Nanobody design against a mannose-6-phosphate isomerase type II C-terminal domain-containing protein

Target sequence: MTPFKRNIETFTVERPWGRFEQFTQNEVTTVKLHFIEPNKSLSLQYHNHRDELWHIVSGYPILTIGENKINAKPGDEFMIAKLEKHRIEAKDDVVQLLEISYDNNFDEEDIIRIEDKYGRA

Starting nanobody, numbered sequentially along the chain: QVQLVESGGGLVQAGGSLRLSCAASGRTSILMKMGWFRQAPGKEREFVAAILRIFGRTYYADSVKGRFTISRDNAKNTVYLQMNSLKPEDTAVYYCAAAKYGISDVGESDFDYWGQGTQVTVSS

Here is the predicted structure of the unmutated complex.
């Protein structure tokens, strides 16, 4: 249960104008917004040292998490554990994926590519 | 390797209230959605309420909207179902359920782990 000793303070607050959704407060994180063009995908990959929160901002991608394929839609949320293989694939629409990595020592080279359609494996 | 244990069931008069609890243990870090289903004698198990982990979005069956409230205490890995204005038709075994993915679909097949259930009986 070690990864959840952090009190991840995510929440939604309703306001007269709408709402906001807060992903983090005073946590060391690396945040990326991925734009995945139609019919493109990330590599099938995993990381040795980080957990990632995935939030689908737009689009209707197909996710691979472990051995499962999942059809996702805007607002869907996923926790990707370290060592867990994962991929996101866009269909006919551009996909925007918000990725939040919880790792004090984030390393962009901490990536093991299993399958890569673009020859980078 | 996730265990769910319900508590708080019992006998209550119509119009009364109960609060159910579901404590999760084991590999709880993988859980992105928790919720409640119920099954009355001779009926199919039906969805009652669910709450997503990250933003606390909630979903309710139409039959309980406005009367039941689901909430979550992340520090305790516990979800609660506050049941107000109870009716005899709310009599059922209530099951806690949890899922690895925070998708908004709330069918039985969208949940991966199940508790053993707690009986709620609402008398006239």
């Amino acid at each position: 249960m070690t990864p959840f000793k952090r009190n991840i303070e995510t929440f939604t607050v309703e306001r007269p104008w709408g709402r906001f959704e807060q992903f983090t407060q005073n946590e060391v994180t690396t945040v990326k917004l991925h734009f995945i063009e139609p019919n493109k995908s990330l590599s099938l990959q995993y990381h040795n040292h980080r957990d990632e929160l995935w939030h689908i901002v737009s689009g209707y991608p197909i996710l691979t998490i472990g051995e499962n394929k999942i059809n996702a839609k805007p607002g869907d949320e996923f926790m990707i554990a370290k060592l867990e293989k994962h991929r996101i694939e866009a269909k006919d629409d551009v996909v925007q994926l918000l990725e939040i990595s919880y790792d004090n020592n984030f390393d962009e080279e901490d990536i093991i590519r299993i399958e890569d359609k673009y020859g980078r494996a | 390797q996730v265990q769910l244990v319900e508590s708080g069931g019992g006998l209550v008069q119509a119009g009364g209230s109960l609060r159910l609890s579901c404590a999760a243990s084991g590999r709880t870090s993988i859980l992105m959605k928790m919720g409640w289903f119920r099954q009355a004698p001779g009926k199919e198990r039906e969805f009652v309420a669910a709450i997503l982990r990250i933003f606390g979005r909630t979903y309710y069956a139409d039959s309980v909207k406005g009367r039941f409230t689901i909430s979550r205490d992340n520090a305790k890995n516990t979800v609660y179902l506050q049941m107000n204005s109870l009716k005899p038709e709310d009599t059922a075994v209530y099951y806690c359920a949890a899922a690895k993915y925070g998708i908004s679909d709330v069918g039985e097949s969208d949940f991966d782990y199940w508790g053993q259930g707690t009986q709620v009986t609402v008398s006239s």

All structures and binding changes here are computed predictions, not experimental observations.

Step 1 makes I54→L in the binder's CDR2, where isoleucine packs against target T10, L53 and E77 and hydrogen bonds to T10 through its backbone. Predicted binding with I54→L improves. Leucine keeps the same partners, while binder F55 loses touch with target H55. The contacts do not explain the gain, though moving the side chain's branch point outward may ease the fit. This design becomes the reference.

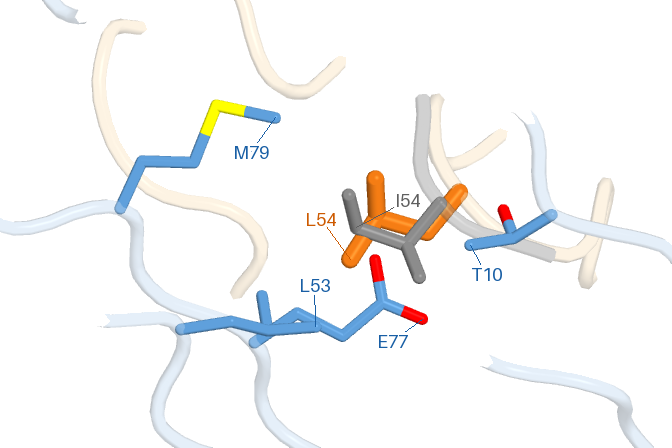
I54→L near target T10, L53, E77 and M79, with the old side chain gray, the new one orange and target residues blue. Each close-up shows one of several predicted models, with close polar atoms joined by dashes; a bond that most other predictions lack is treated as absent in the text.

Step 2 pairs F55→R in CDR2 with I103→K in CDR3. F55 lies against target T10, F11, E21, Q22 and F23, its backbone bonded to T12, and I103 rests on target I70, D76 and F78. Given these mutations, modelled binding to the target drops. R55 forms salt bridges with target E21 and E77 but leaves F11 and Q22, while K103 keeps isoleucine's partners and reaches the target N71 backbone. The new polar bonds may not repay the lost aromatic packing, but the two effects cannot be separated. The reference stays.

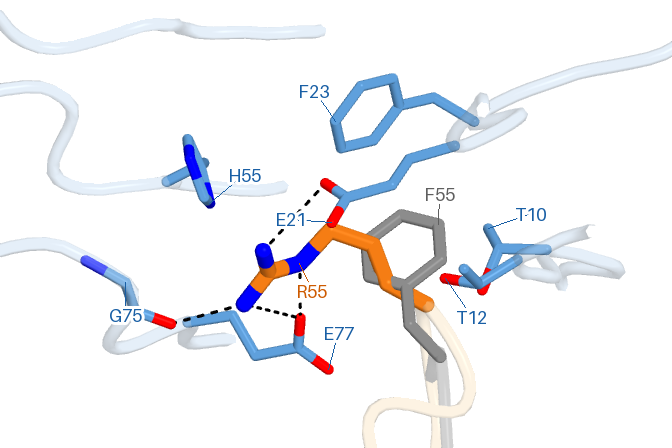
F55→R among target T10, T12, E21, F23 and E77.

Step 3 tries F55→L alone, replacing the ring that spans target T10, F11 and E21 to F23. With F55→L, predicted affinity stays about where it was. Leucine covers most of that patch and adds target E77, although binder L54 loses its backbone bond to target T10. A sizeable nonpolar side chain seems sufficient here, aromatic or not. The reference keeps F55.

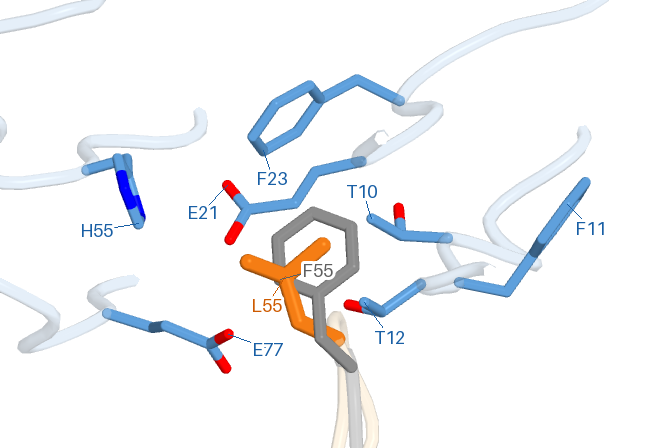
F55→L beside target T10, F11, E21, F23 and E77.

Step 4 makes M32→D in CDR1, where methionine lies along target E77, F78 and M79. This mutation sharply weakens predicted affinity, and no reliable bound arrangement emerges. Aspartate probably gives up nonpolar packing while bringing a negative charge close to target E77. M32 stays.

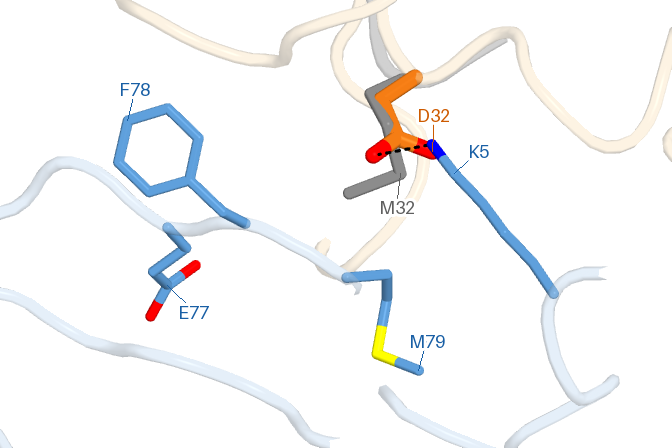
M32→D next to target E77, F78 and M79.

Step 5 combines I30→R in CDR1 with I103→T. I30 has no lasting contact with the target, and I103 touches target I70, D76 and F78. Computed binding with the pair improves. R30 packs against target F4 and forms a salt bridge with E84, while T103 keeps target D76 and F78 but lets go of I70. The long, charged arginine is a plausible source of the gain, though it is not tested alone. Both mutations enter the reference.

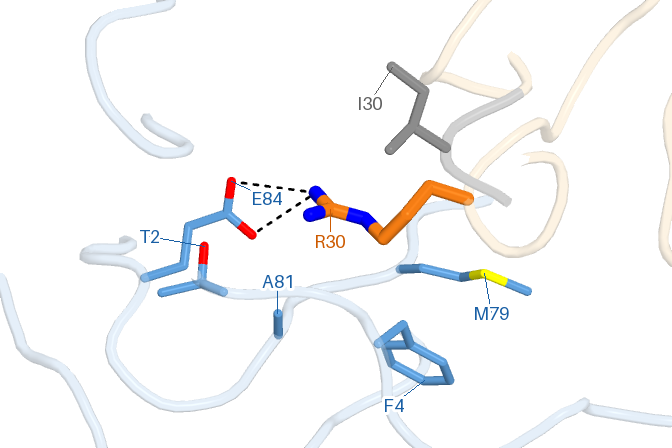
I30→R near target F4, M79 and E84.

Step 6 makes S29→M in CDR1 and Y101→W in CDR3. S29 only grazes target F4 and M79, while Y101 sits on target I65, I70 and F78 and hydrogen bonds to N68. Given both mutations, predicted binding stays roughly level. M29 meets target N7, and W101 covers the same hydrophobic patch, packing against N68 without the hydrogen bond. Another aromatic ring appears acceptable there. Neither mutation is kept.

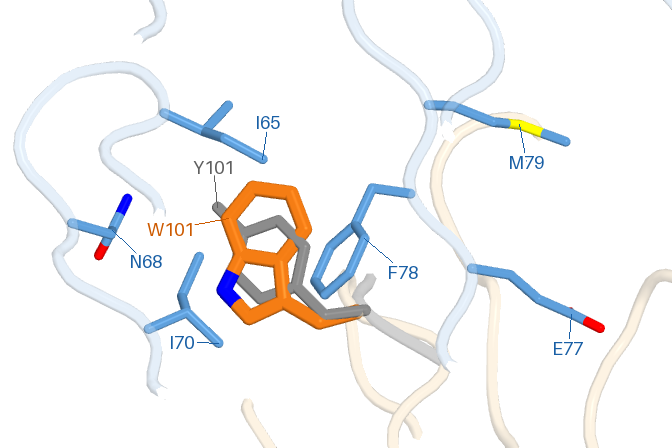
Y101→W against target I65, N68, I70 and F78.

Step 7 makes G102→R in CDR3, where the glycine backbone hydrogen bonds to the backbone of target E77. With G102→R, predicted affinity falls steeply, and the binder cannot be placed with confidence. Such close backbone pairing probably leaves little room for a large side chain, or needs a conformation that glycine adopts more easily. G102 stays.

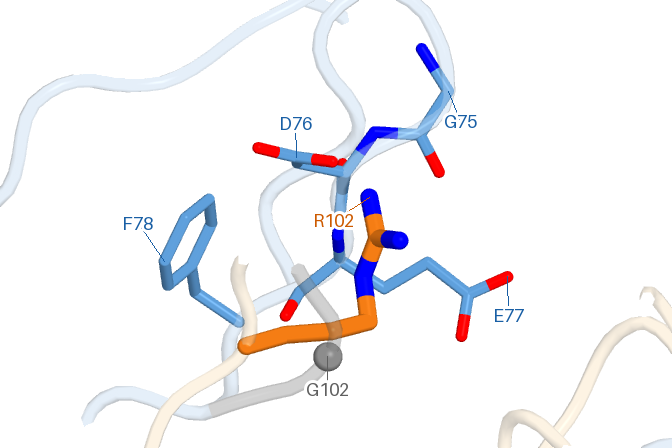
G102→R overlaid on the reference pose, with target G75, D76, E77 and F78.

Step 8 pairs L54→Y with Y101→S. L54 contacts target T10, L53 and E77, and Y101 contacts target I65, N68, I70 and F78. The pair weakens modelled affinity for the target. Y54 extends to target I8 and M79 but loses the backbone bond to T10, and S101 makes no steady contact. Uncovering the hydrophobic patch is a likely cost, though the bulkier Y54 may contribute. The reference is unchanged.

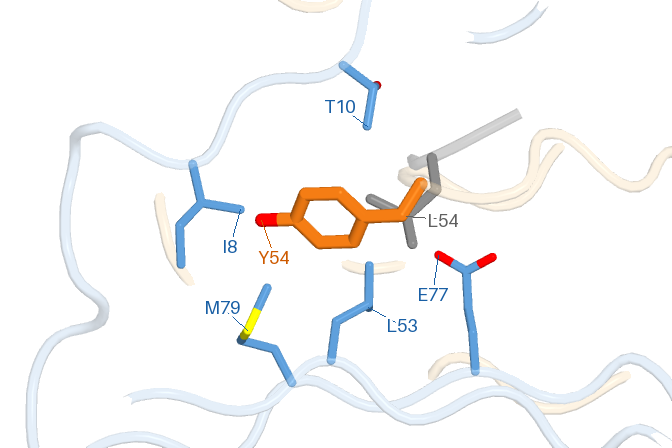
L54→Y among target I8, T10, L53, E77 and M79.

Step 9 makes L52→F in CDR2 together with Y101→Q. L52 leans on target E77, and Y101 covers target I65, I70 and F78 while bonding to N68. Predicted binding with these mutations worsens greatly, leaving no dependable model of the complex. Phenylalanine may crowd target E77, and glutamine may be a poor substitute for a ring on a nonpolar surface. Both are discarded.

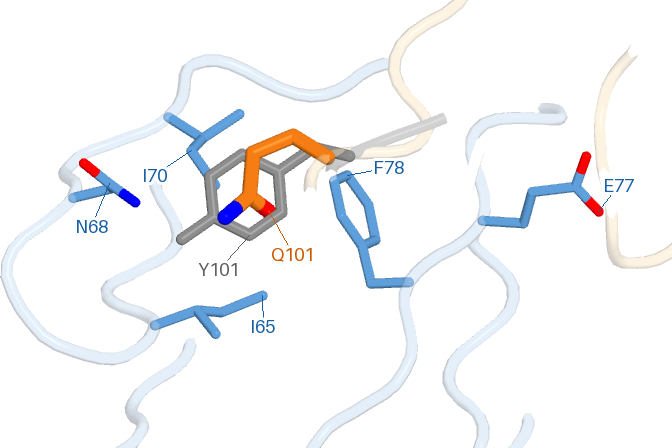
Y101→Q near target I65, N68, I70 and F78.

Step 10 combines L52→G and R57→N, both in CDR2. L52 packs against target E77, and in this reference R57 only brushes target P74 and G75. Computed binding to the target drops sharply, with no well-defined placement. Glycine removes packing and may loosen the loop, while asparagine removes a positive charge near an acidic surface. Either could be responsible, and neither is kept.

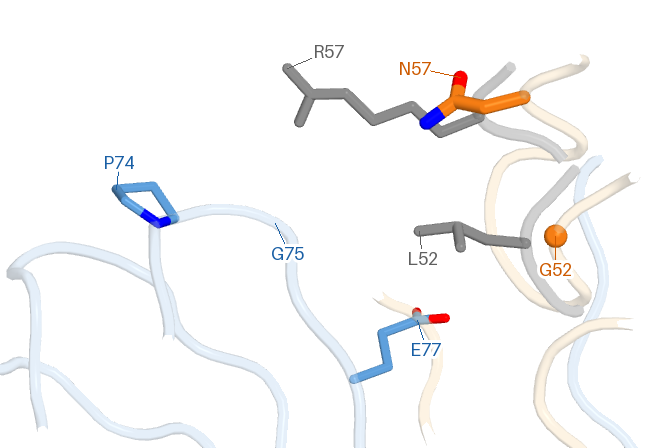
R57→N and L52→G with target P74, G75 and E77.

Step 11 pairs S29→F with L52→G, changing a serine that skims target F4 and M79 and the leucine against target E77. With these mutations, predicted affinity falls a long way, and the binder again finds no convincing position. The shared L52→G suggests that the leucine matters, but it is never changed alone. The reference stands.

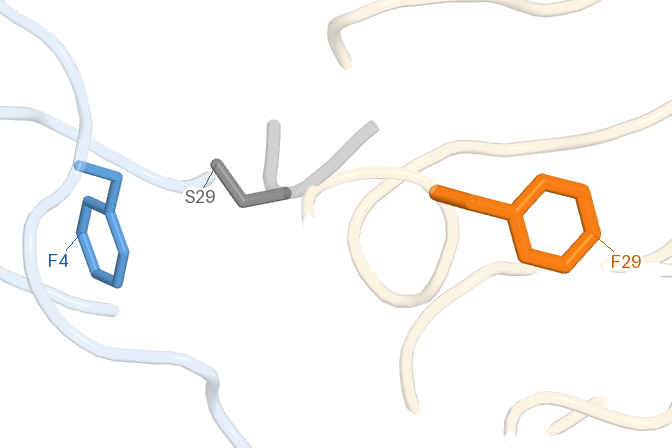
S29→F overlaid on the reference pose, beside target F4.

Step 12 makes L54→R and, in CDR3, S104→N. L54 packs against target T10, L53 and E77, and the S104 backbone hydrogen bonds to target D76. The pair greatly weakens predicted affinity, and the bound geometry becomes uncertain. A long, charged residue may fit poorly against target L53, though N104 could also disturb its loop. Neither carries forward.

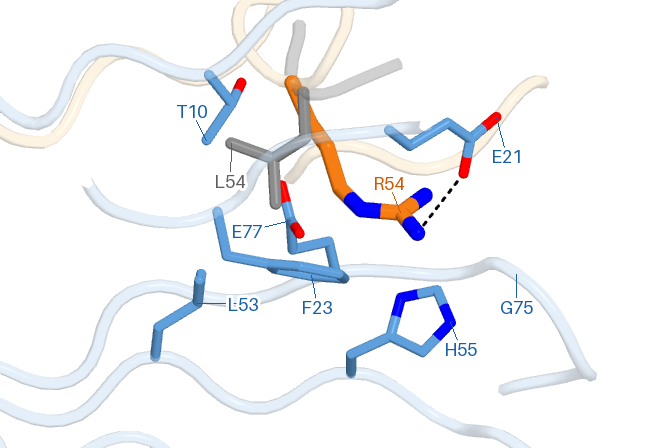
L54→R near target T10, E21, L53 and E77.

Step 13 makes R30→I and Y101→R. R30 engages target F4 and E84, and Y101 engages target I65, N68, I70 and F78. Modelled binding with the pair worsens severely, and no trustworthy complex results. The mutations remove the salt bridging group and put a charge where a ring covered nonpolar residues. The starting design binds in the model with I30, which casts more suspicion on R101. Both are dropped.

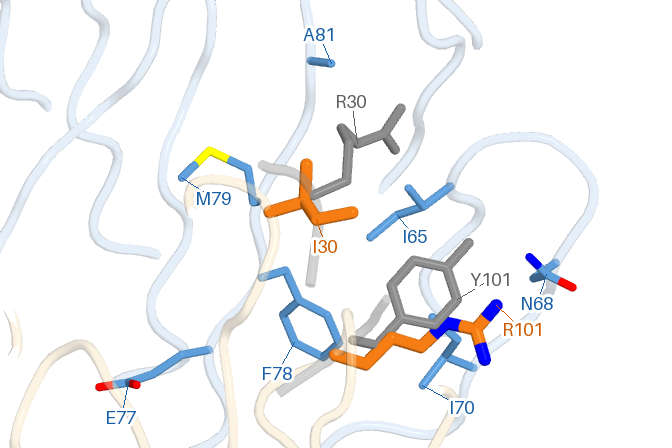
Y101→R and R30→I with target I65, I70, F78, M79 and A81.

Step 14 tries S29→D alone, at the serine that lightly touches target F4 and M79. Given S29→D, predicted binding to the target rises. Aspartate hydrogen bonds to the target F4 backbone, and binder Y101 gains packing against target N68. A short hydrogen bond acceptor seems to suit the target's N-terminal loop, and nearby target R6 may favor the negative charge. D29 joins the reference.

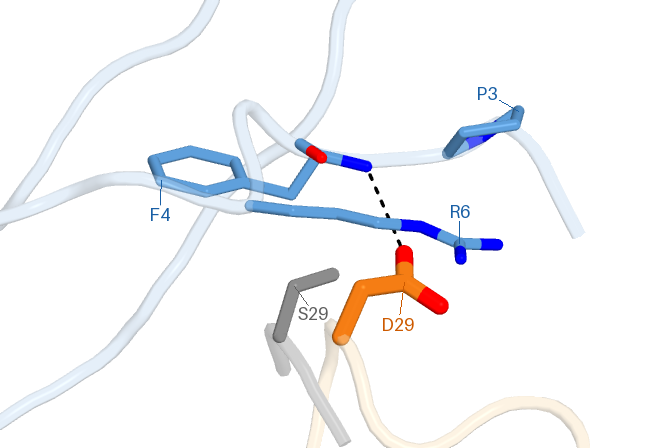
S29→D beside target P3, F4 and R6.

Step 15 combines R53→V in CDR2 with T103→R. R53 rests on target M79, and T103 on target D76 and F78. With the pair, computed affinity rises. V53 has no steady target contact, but neighboring F55 gains a backbone bond to target T12 and packing against E77. R103 adds target I70 and a hydrogen bond to the N71 backbone. K103 made the same contacts in the weaker design of step 2, so these alone cannot be credited, and a resettled CDR2 may contribute. Both mutations enter the reference.

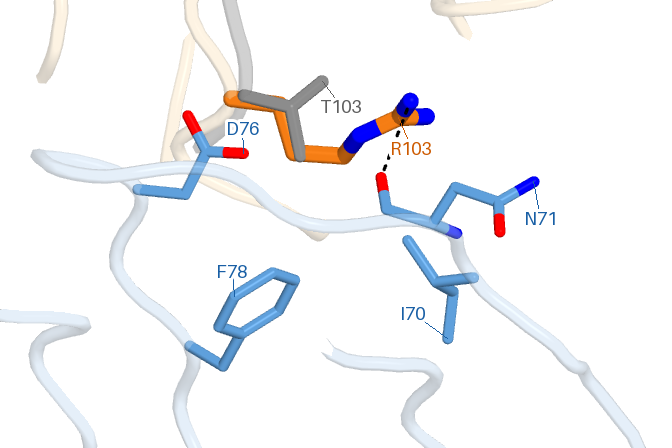
T103→R against target I70, N71, D76 and F78.

Step 16 tries R57→N alone. In the current reference, R57 forms a salt bridge with target E21 and bonds to the G75 backbone, despite sitting near the like-charged target R19. The mutation strongly weakens predicted affinity. N57 scarcely reaches target R19 and E21, and CDR1 loses contacts with target M1 and R6. Arginine's length and charge appear to help position the whole binder, and their loss may also explain step 10. R57 stays.

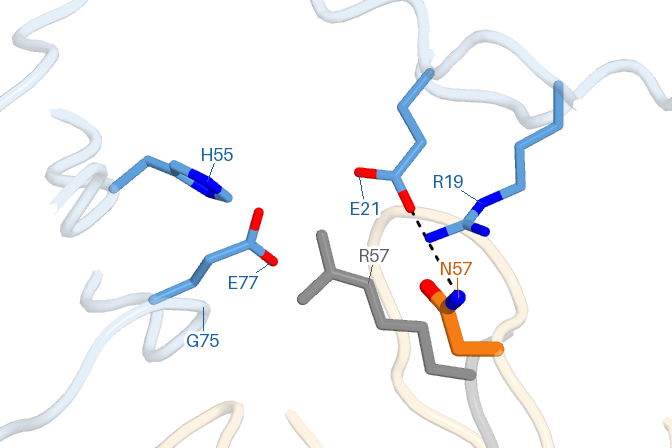
R57→N near target R19, E21 and G75.

Step 17 pairs R57→L with R103→Y. R57 bonds to target E21 and G75, and R103 lies across target I70, D76 and F78 while bonding to N71. Predicted binding with both mutations worsens drastically, with no credible docking of the binder. Leucine cannot supply the salt bridge, which fits step 16 and leaves the effect of Y103 unknown. Neither is retained.

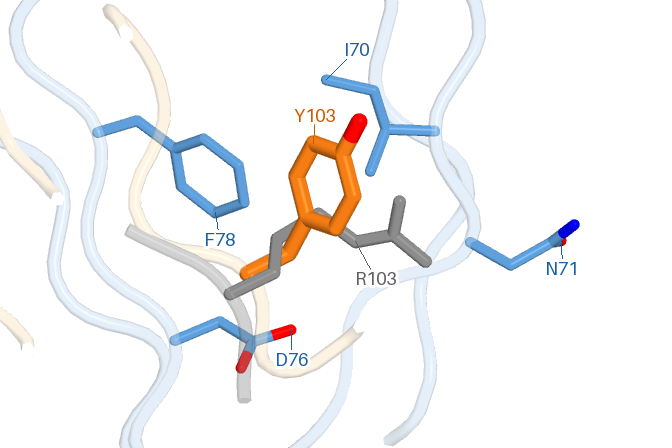
R103→Y beside target I70, N71, D76 and F78.

Step 18 makes F55→S, replacing the ring that covers target T10, F11, E21, Q22, F23 and E77. Given F55→S, modelled binding drops. Serine keeps the backbone bond to target T12 and hydrogen bonds to E77, but retains packing only against E21, and CDR1 loses contacts with target M1 and T2. Since leucine is tolerated here, the missing nonpolar bulk is the likely cause. F55 stays.

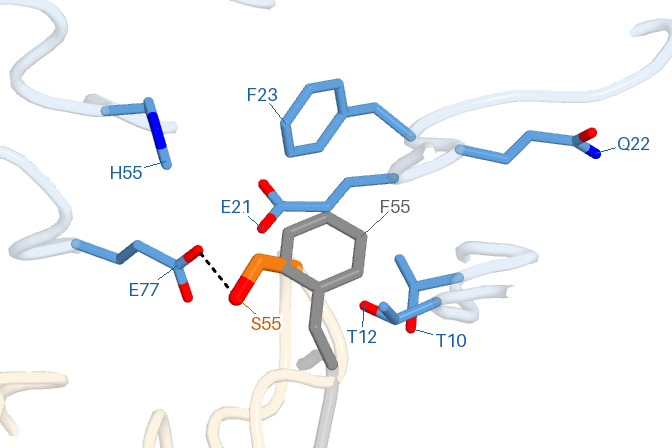
F55→S among target T10, T12, E21, F23 and E77.

The best design is the reference from step 15, carrying S29→D, I30→R, R53→V, I54→L and I103→R. Its predicted binding is far better than that of the starting nanobody, with moderate confidence in the modelled interface.

Final sequence: QVQLVESGGGLVQAGGSLRLSCAASGRTDRLMKMGWFRQAPGKEREFVAAILVLFGRTYYADSVKGRFTISRDNAKNTVYLQMNSLKPEDTAVYYCAAAKYGRSDVGESDFDYWGQGTQVTVSS

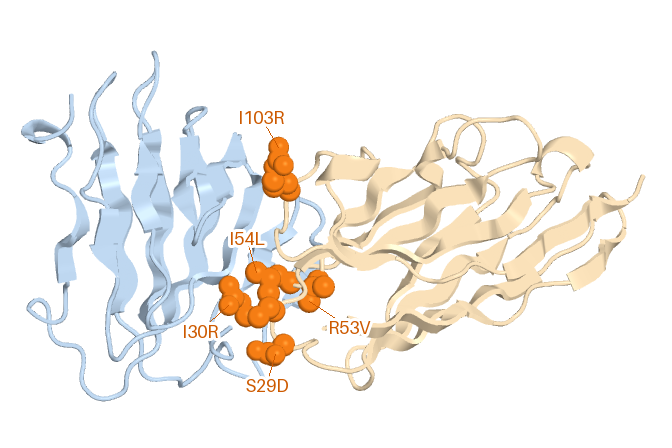
The final complex, with the target pale blue, the binder pale orange and side chains that differ from the start shown as orange spheres.

The predictions favor a binder that grips the target strand from D76 to M79, with nonpolar M32 lying along it and G102 pairing with its backbone. In CDR2 they favor leucine at 54 against target T10 and L53, phenylalanine or leucine at 55 over target F11 and F23, and arginine at 57 reaching target E21. In CDR1, aspartate at 29 suits the target F4 backbone.

With less certainty, because these positions change only in pairs, they also favor leucine at 52, an aromatic ring at 101 over target I65, I70 and F78, arginine at 30 facing target E84, and valine at 53 together with arginine at 103. They argue against an acid at 32, a bulky residue at 102, a small polar residue at 55 and loss of the arginine at 57, and more tentatively against larger residues at 54 or polar replacements for the ring at 101.